Substitutions in an antibody Fv against a Peptoniphilus DUF1294 protein

The target was a DUF1294 domain-containing protein from Peptoniphilus.

Target sequence: MENIYIVIILNLMNFILYGLDKFKAKHKMWRISEKTLLTFSLVAGLGGLAGMEFFRHKTREKKFYIANFIGILATIYVTLK

Starting heavy (HC) and light (LC) variable domains, each numbered sequentially: VH: EVQLVQSGAEVKKPGSSVKVSCKASGYTFYDYDISWVRQAPGQGLEWMGEILLTLDTIYYAQKFQGRVTITADESTSTAYMELSSLRSEDTAVYYCARYDNQRLRTDYWGQGTLVTVSS VL: NFMLTQPHSVSESPGKTVTISCTRSSGSIRSLFVQWYQQRPGSAPTTVIYRHTDRPSGVPDRFSGSIDSSSNSASLTISGLKTEDEADYYCQSWDISASSTVFGGGTKLTVL

Modelled complex:
């Protein structure tokens, strides 16, 4: 039960991070590091992928798709155990 | 080596249009943004707009809204700025500049393109 | 919407230190990063300071940038002034509300 809440929160946070980073990029603000985005994507891949597609952000960079795909698989593994 | 090579000088009549090109080389074109800045003789720098290639977004300075069109062609790694309805006060050197939105700096400038508008 | 105001000209002797100011008319100078450009006669501008205080590779360390919240201004300081530093200098920042770049009016540095 509490693990599902953590999964939901992490995915919501990662979704917001992709949107926030796009806003920062549009307005010449200090960016969220790629390391930070990739790290969250490895544990919150659904939220990251949704953020990439909804905000149309980082969609040209394969590494973000790969990290979010790994995160989706990791989330499936954890929730099925 | 990073280079921004602009098209050559142009002489135009009032009411016509000009399209200045900015060919990028030495880097991955879509990883950076391209800004357009002009400078009339003896005057300061004036921002015209910017194409945010990383974000599929284009900004235009309000002064030029409706007269300026900024585009890019990924296959040729070339950005374009087209200014229509030219007037004599549009006589200026037009620059493209590369903006790094990760480091938050303008790092490379084109050599400039003189556009002269005269009858 | 804000403006960046620079002195029209400054002058100083070789070997001395000069400071060029850039005052923001409204909103905080800290809200968005300031860049500084050097433009020698007949040449394209080059960046000498970005993110308020950082120097690009190849820019001498005698160039420094700072900001001062109390006067709401940025400053470019050039120490050990050389004749090759004679140029026009521009500050620049971003205006979120206008989604626009703002340049200062420029400062002509004369080295006497």

All structures and binding effects described here were computed, not measured.

In round 1, HC L104->W/LC I96->Q, in CDR-H3 and CDR-L3, was predicted to weaken binding greatly relative to the start. HC L104 had packed against target K28, M29 and W30, and LC I96 against target H27. The variant could not be placed reliably on the target, so no new contacts were available to explain the result. The start remained the running best.

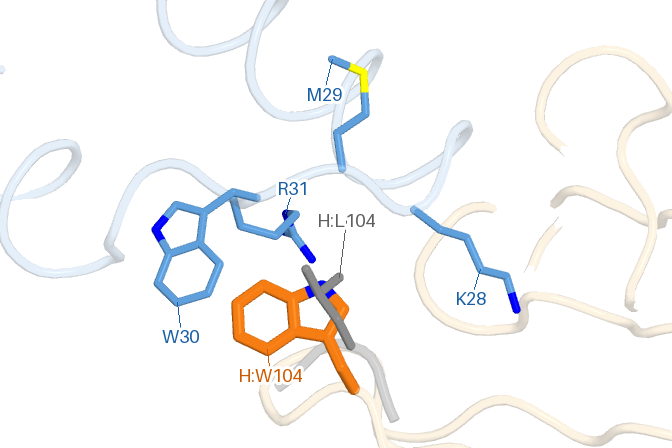
HC L104->W beside target K28, M29, W30 and R31, with the old side chain gray, the new one orange and target residues blue. The close-ups each come from a single predicted structure, whose polar contacts are dashed; the discussion ignores those that don't recur across predictions.

Round 2, LC R51->Y/I96->Y in CDR-L2 and CDR-L3, gave a poorer predicted binder. LC Y51 lay against target W30 as the arginine had, and LC Y96 kept the contact with target H27 while adding a hydrogen bond to the target K28 backbone. However, LC W94 lost its packing and hydrogen bond with target H27, and HC D31 came near the like-charged target E61. These costs may have outweighed the new bond.

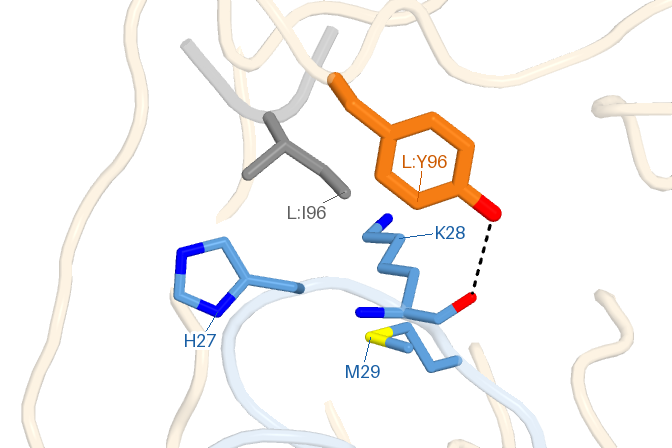
LC I96->Y with target H27, K28 and M29.

For round 3, HC L104->P/LC L32->N was predicted to be tolerated, but brought no gain and was not kept. Proline only grazed target K28 and M29, while LC N32, in CDR-L1, traded packing on target K28 for a hydrogen bond to the target H27 backbone. Elsewhere, HC T57 left target K26 and LC W94 lost its hydrogen bond. New bonds from HC N101 to the target A25 backbone and from HC Q102 to target R31 may have compensated.

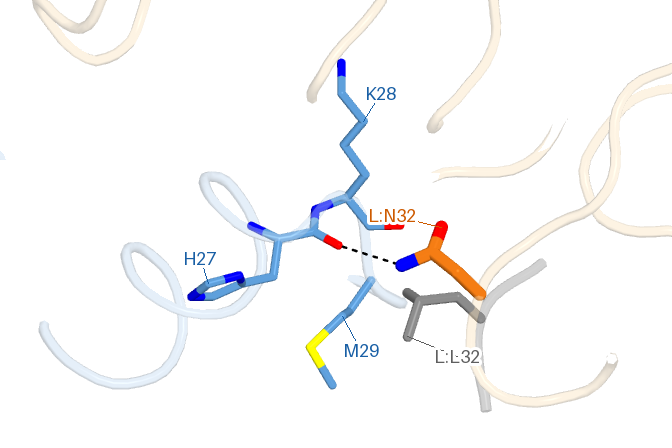
LC L32->N with target H27, K28 and M29.

With HC Y59->H/L104->F in round 4, predicted affinity decreased sharply. HC Y59, in CDR-H2, had hydrogen-bonded to the target K26 backbone, whereas the shorter histidine scarcely reached that residue. HC F104 retained the leucine's packing partners, but LC W94 came away from target H27. Either substitution could have been responsible.

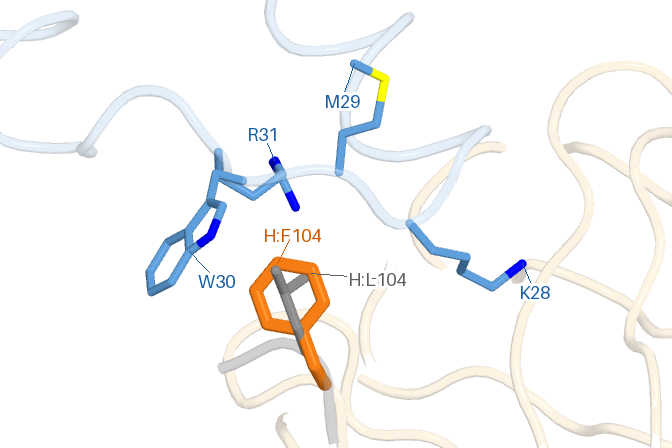
HC L104->F with target K28, M29, W30 and R31.

Round 5 introduced HC L104->F/LC R51->H, and the predicted effect was strongly negative. HC F104 extended the leucine's contacts to target R31, and LC H51 stayed against target W30. LC W94 lost its hydrogen bond to target H27, but that loss had been tolerated in round 3, so the contacts did not account for the size of the decline.

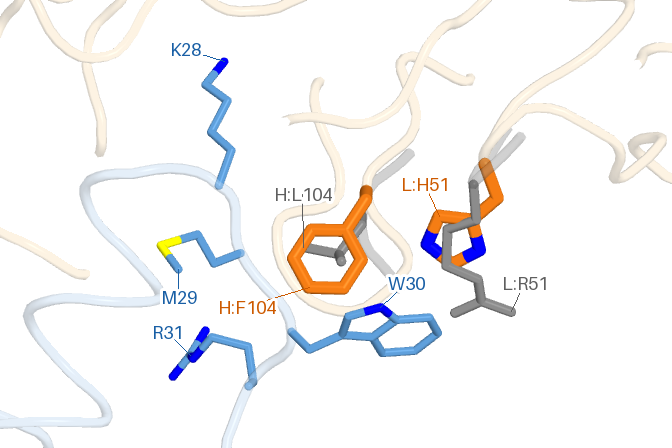
HC L104->F/LC R51->H with target K28, M29, W30 and R31.

In round 6, HC Y30->E/LC W94->E, in CDR-H1 and CDR-L3, was predicted to be damaging. Despite its complementary charge, HC E30 hardly touched target R60, on which the tyrosine had rested. LC E94 formed a salt bridge with target K28 but gave up target H27. Hydrogen bonds from HC Y59 to target K26 and from HC N101 to target R31 also disappeared. Opposite charge appeared to be a poor replacement for aromatic packing at one or both sites.

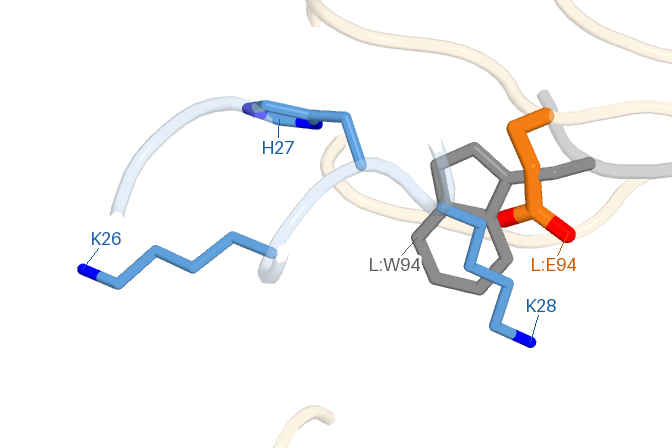
LC W94->E with target K26, H27 and K28.

LC R51->W/I96->Q, in round 7, was predicted to weaken binding. LC W51 preserved the contact with target W30, and LC Q96 packed on target H27 as isoleucine had, while also bonding to its backbone. As in round 2, LC W94 lost hold of target H27, suggesting that a new backbone bond from LC position 96 could come at a neighbour's expense. HC T57 also left target K26.

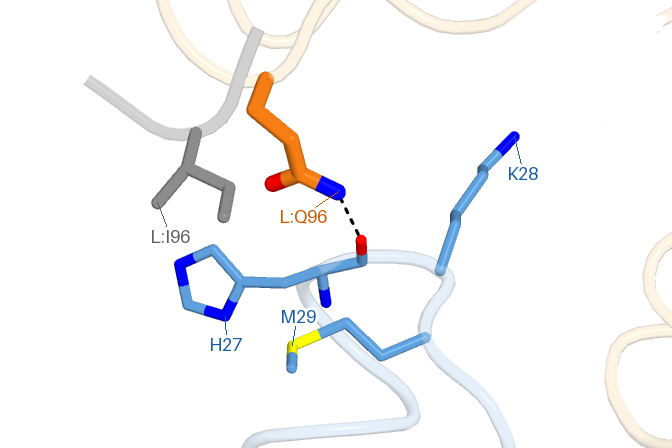
LC I96->Q with target H27, K28 and M29.

Round 8, HC Y59->Q/LC S99->E, gave a better predicted binder and became the running best. HC Q59 lost the tyrosine's bond to the target K26 backbone, and HC T57 also left that lysine. In CDR-L3, LC E99 packed against target H27, which serine had only brushed. A longer, acidic side chain plausibly suited this lysine-rich stretch, although no salt bridge appeared and neither substitution was tested alone.

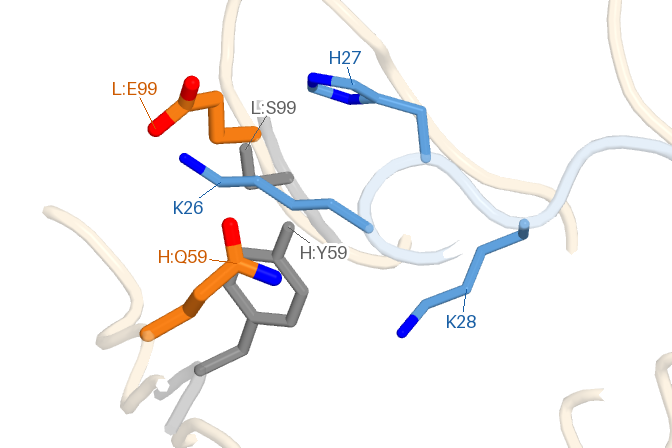
HC Y59->Q/LC S99->E with target K26, H27 and K28.

In round 9, LC L32->M/I96->M left predicted affinity about the same. LC L32 made only glancing contacts in the running best, whereas methionine packed on target K28 and M29. LC M96 kept target H27 and also reached target F23. The added contact from these flexible side chains brought no evident benefit, and neither was retained.

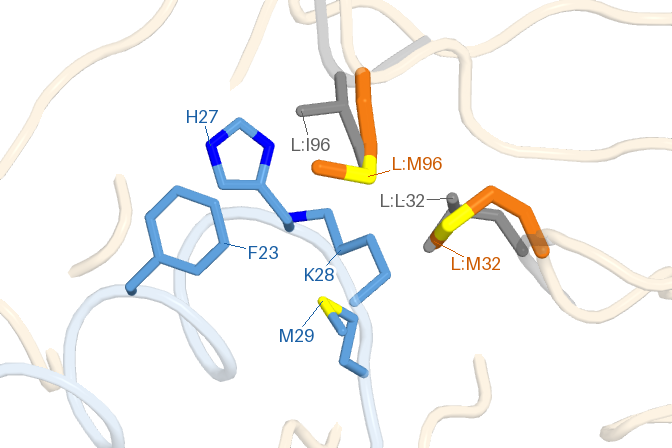
LC L32->M/I96->M with target F23, H27, K28 and M29.

Round 10 tested HC Y99->F/LC L32->Y, which was predicted to be severely damaging. In CDR-H3, HC F99 still packed on target K28 without the hydroxyl, while LC Y32 merely skimmed target H27. HC L52 lost its packing on target K26, the HC L55 backbone its bond to target K22, and LC W94 its bond to target H27. Such scattered losses suggested a shift in how the Fv sat on the target.

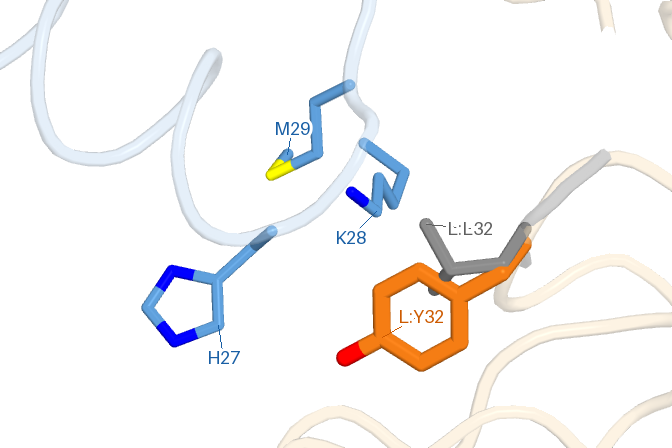
LC L32->Y with target H27, K28 and M29.

The predicted effect of HC Y30->H/L53->Q, in round 11, was neutral, and the running best was unchanged. Histidine touched target R60 more lightly than tyrosine had, and HC position 53, in CDR-H2, was marginal to that arginine with either side chain. Close packing by HC Y30 therefore seemed dispensable in this setting.

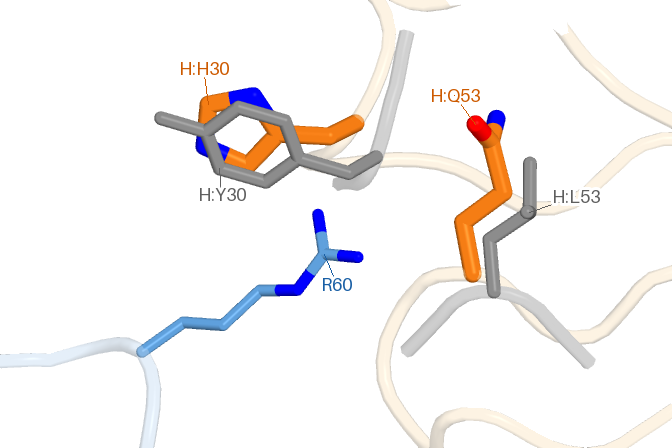
HC Y30->H/L53->Q with target R60.

In round 12, HC L55->Q/LC L32->Q was predicted to be tolerated, without improvement. In CDR-H2, HC Q55 kept the backbone bond to target K22 and the packing on target K22 and A25, but exchanged contact with target K26 for a hydrogen bond to target H57. LC Q32 bonded to the target H27 backbone. Polar groups must shed water to form such bonds, which may explain the even trade. Neither substitution was kept.

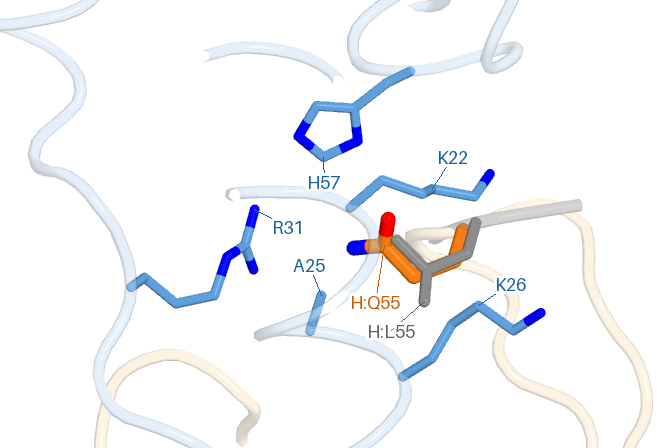
HC L55->Q with target K22, A25, K26, R31 and H57.

After HC L104->T/LC R51->K in round 13, predicted affinity decreased. The smaller threonine held on to target K28 but not M29 or W30, and lysine, lacking arginine's flat guanidinium group, made no lasting target contact. Both substitutions thus withdrew packing from target W30, a plausible cause of the decline.

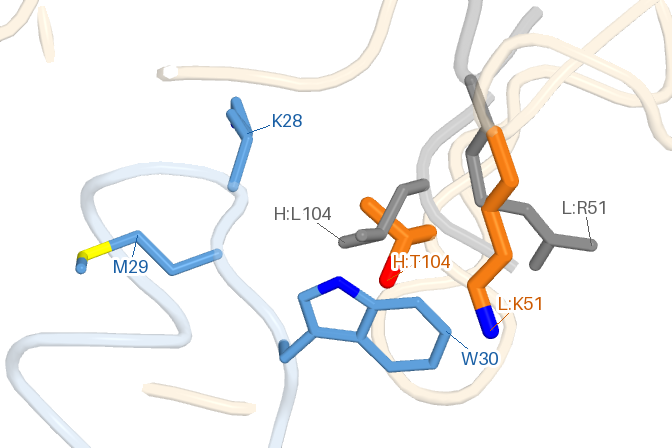
HC L104->T/LC R51->K with target K28, M29 and W30.

Round 14, HC Y99->H/LC W94->I, produced a poorer predicted binder. Both new side chains still lay against target K28, but isoleucine had no counterpart to the indole NH and neither bonded to nor packed on target H27. Together with round 6, this suggested a preference for tryptophan at LC position 94, although it was never replaced alone.

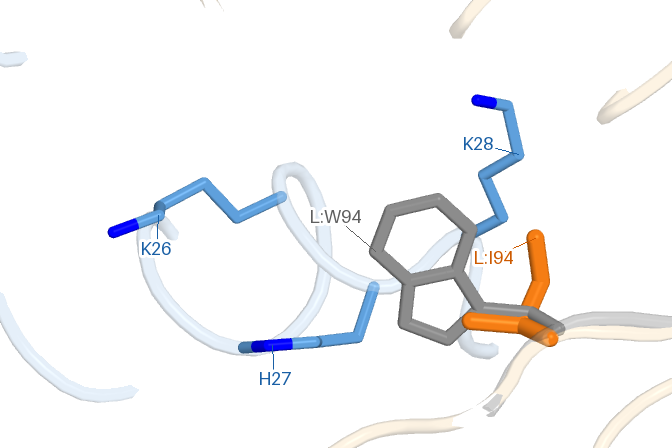
LC W94->I with target K26, H27 and K28.

For HC Y30->E/LC E99->D in round 15, the predicted effect was negative. HC E30 again made little contact with target R60. The shorter LC D99 formed a salt bridge with target K26 in place of packing on target H27. The HC L55 backbone bond to target K22, HC L104 packing on target K28 and the LC W94 bond to target H27 were all lost, and the new ion pair apparently did not make up the difference.

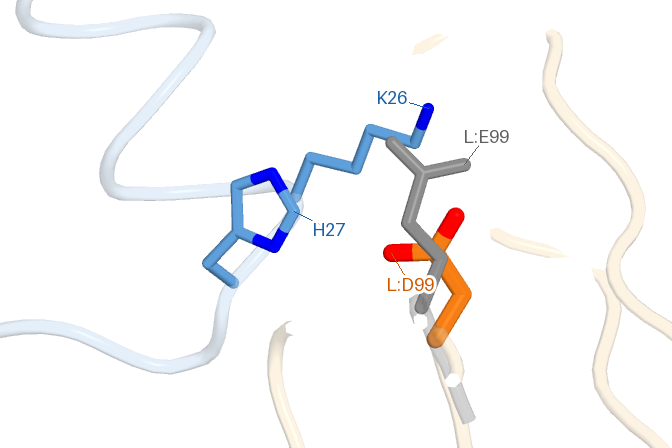
LC E99->D with target K26 and H27.

In round 16, HC L55->H/L104->F was predicted to weaken binding. HC H55 packed on target H57 instead of K26 and hydrogen-bonded to target R31, while HC N101 lost its own bond to that arginine. HC T57 gained contacts with target K22 and K26, and HC F104 kept the leucine's partners. The contacts offered no clear explanation, but every variant with an aromatic residue at HC position 104 had fared poorly, hinting at limited room there.

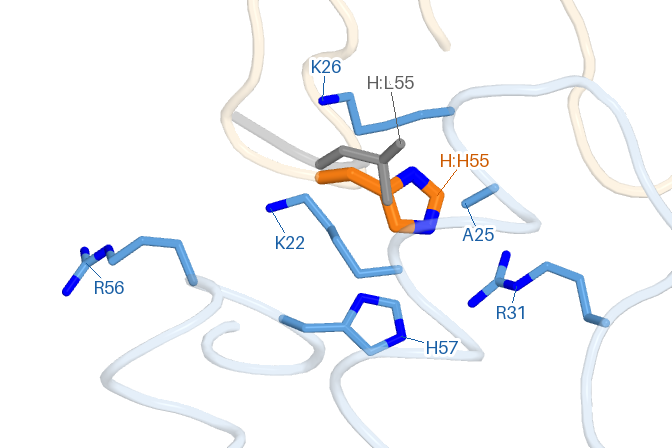
HC L55->H with target K22, A25, K26, R31, R56 and H57.

Round 17 introduced HC T54->S/Q102->Y, in CDR-H2 and CDR-H3, and predicted affinity increased. Glutamine had barely reached target R31, whereas tyrosine packed against it and hydrogen-bonded to both target R31 and K58. HC S54 lightly touched target R60, where threonine had made no stable contact. A ring bearing a hydroxyl suits long, basic side chains, making tyrosine the likelier contributor, although the pair was not separated. This variant became the running best.

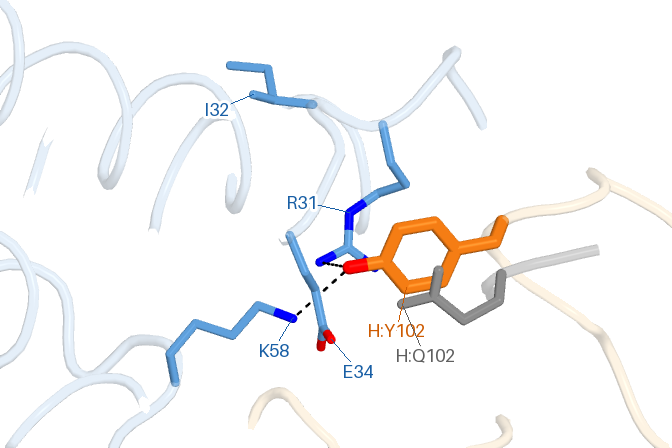
HC Q102->Y with target R31, I32, E34 and K58.

In round 18, HC L55->T/LC F33->I left predicted binding essentially unchanged and was not adopted. HC T55 kept its contacts with target K22 but traded target A25 and K26 for packing and a hydrogen bond with target H57. In CDR-L1, isoleucine lost the phenylalanine's contact with target W30, and elsewhere HC L104 left target K28. A new backbone bond between HC S54 and target K58, and HC D56 packing on target R56, may have offset these losses.

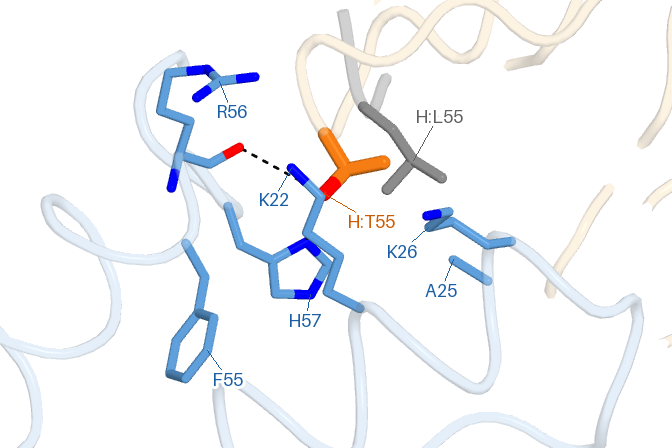
HC L55->T with target K22, A25, K26, F55, R56 and H57.

The best design overall came from round 17 and carried HC T54->S/Y59->Q/Q102->Y and LC S99->E. It was a far better predicted binder than the start, and its interface was modelled with confidence.

Final sequence: VH: EVQLVQSGAEVKKPGSSVKVSCKASGYTFYDYDISWVRQAPGQGLEWMGEILLSLDTIQYAQKFQGRVTITADESTSTAYMELSSLRSEDTAVYYCARYDNYRLRTDYWGQGTLVTVSS VL: NFMLTQPHSVSESPGKTVTISCTRSSGSIRSLFVQWYQQRPGSAPTTVIYRHTDRPSGVPDRFSGSIDSSSNSASLTISGLKTEDEADYYCQSWDISAESTVFGGGTKLTVL

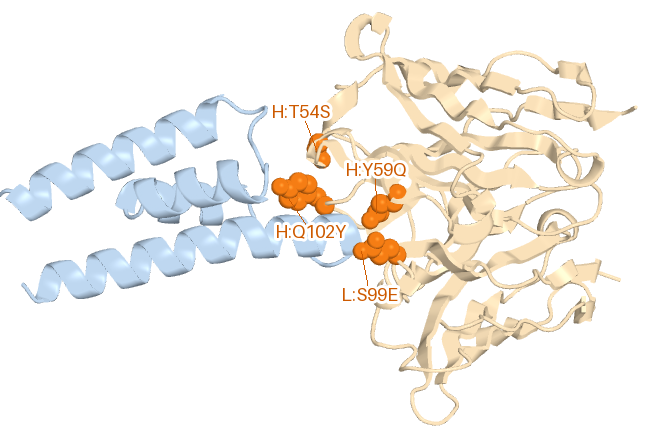
The whole final complex, with the target pale blue, the binder pale orange and side chains differing from the start as orange spheres.

Overall, the predictions favored aromatic and aliphatic packing along target K26 to R31, supported by acidic residues. Target H27 was held by LC W94, I96 and E99, and target K28 by HC Y99, LC W94 and a salt bridge from HC E50. HC L104 spanned target K28 to W30, with LC F33 and R51 also covering W30, while HC N101 and Y102 bonded to target R31. HC L52 and L55 lay against target K26, and HC D56 and framework HC E74 formed salt bridges with target R60.

The favored additions were tyrosine at HC position 102 together with serine at 54, and glutamate at LC position 99 together with glutamine at HC position 59. HC position 55 accepted glutamine or threonine, and LC position 32 accepted asparagine, methionine or glutamine. Although all the evidence came from paired substitutions, the predictions argued against aromatic residues at HC position 104, glutamate at HC position 30, and replacement of HC Y99, LC R51 or LC W94. They also disfavored new salt bridges gained at the cost of packing on target H27.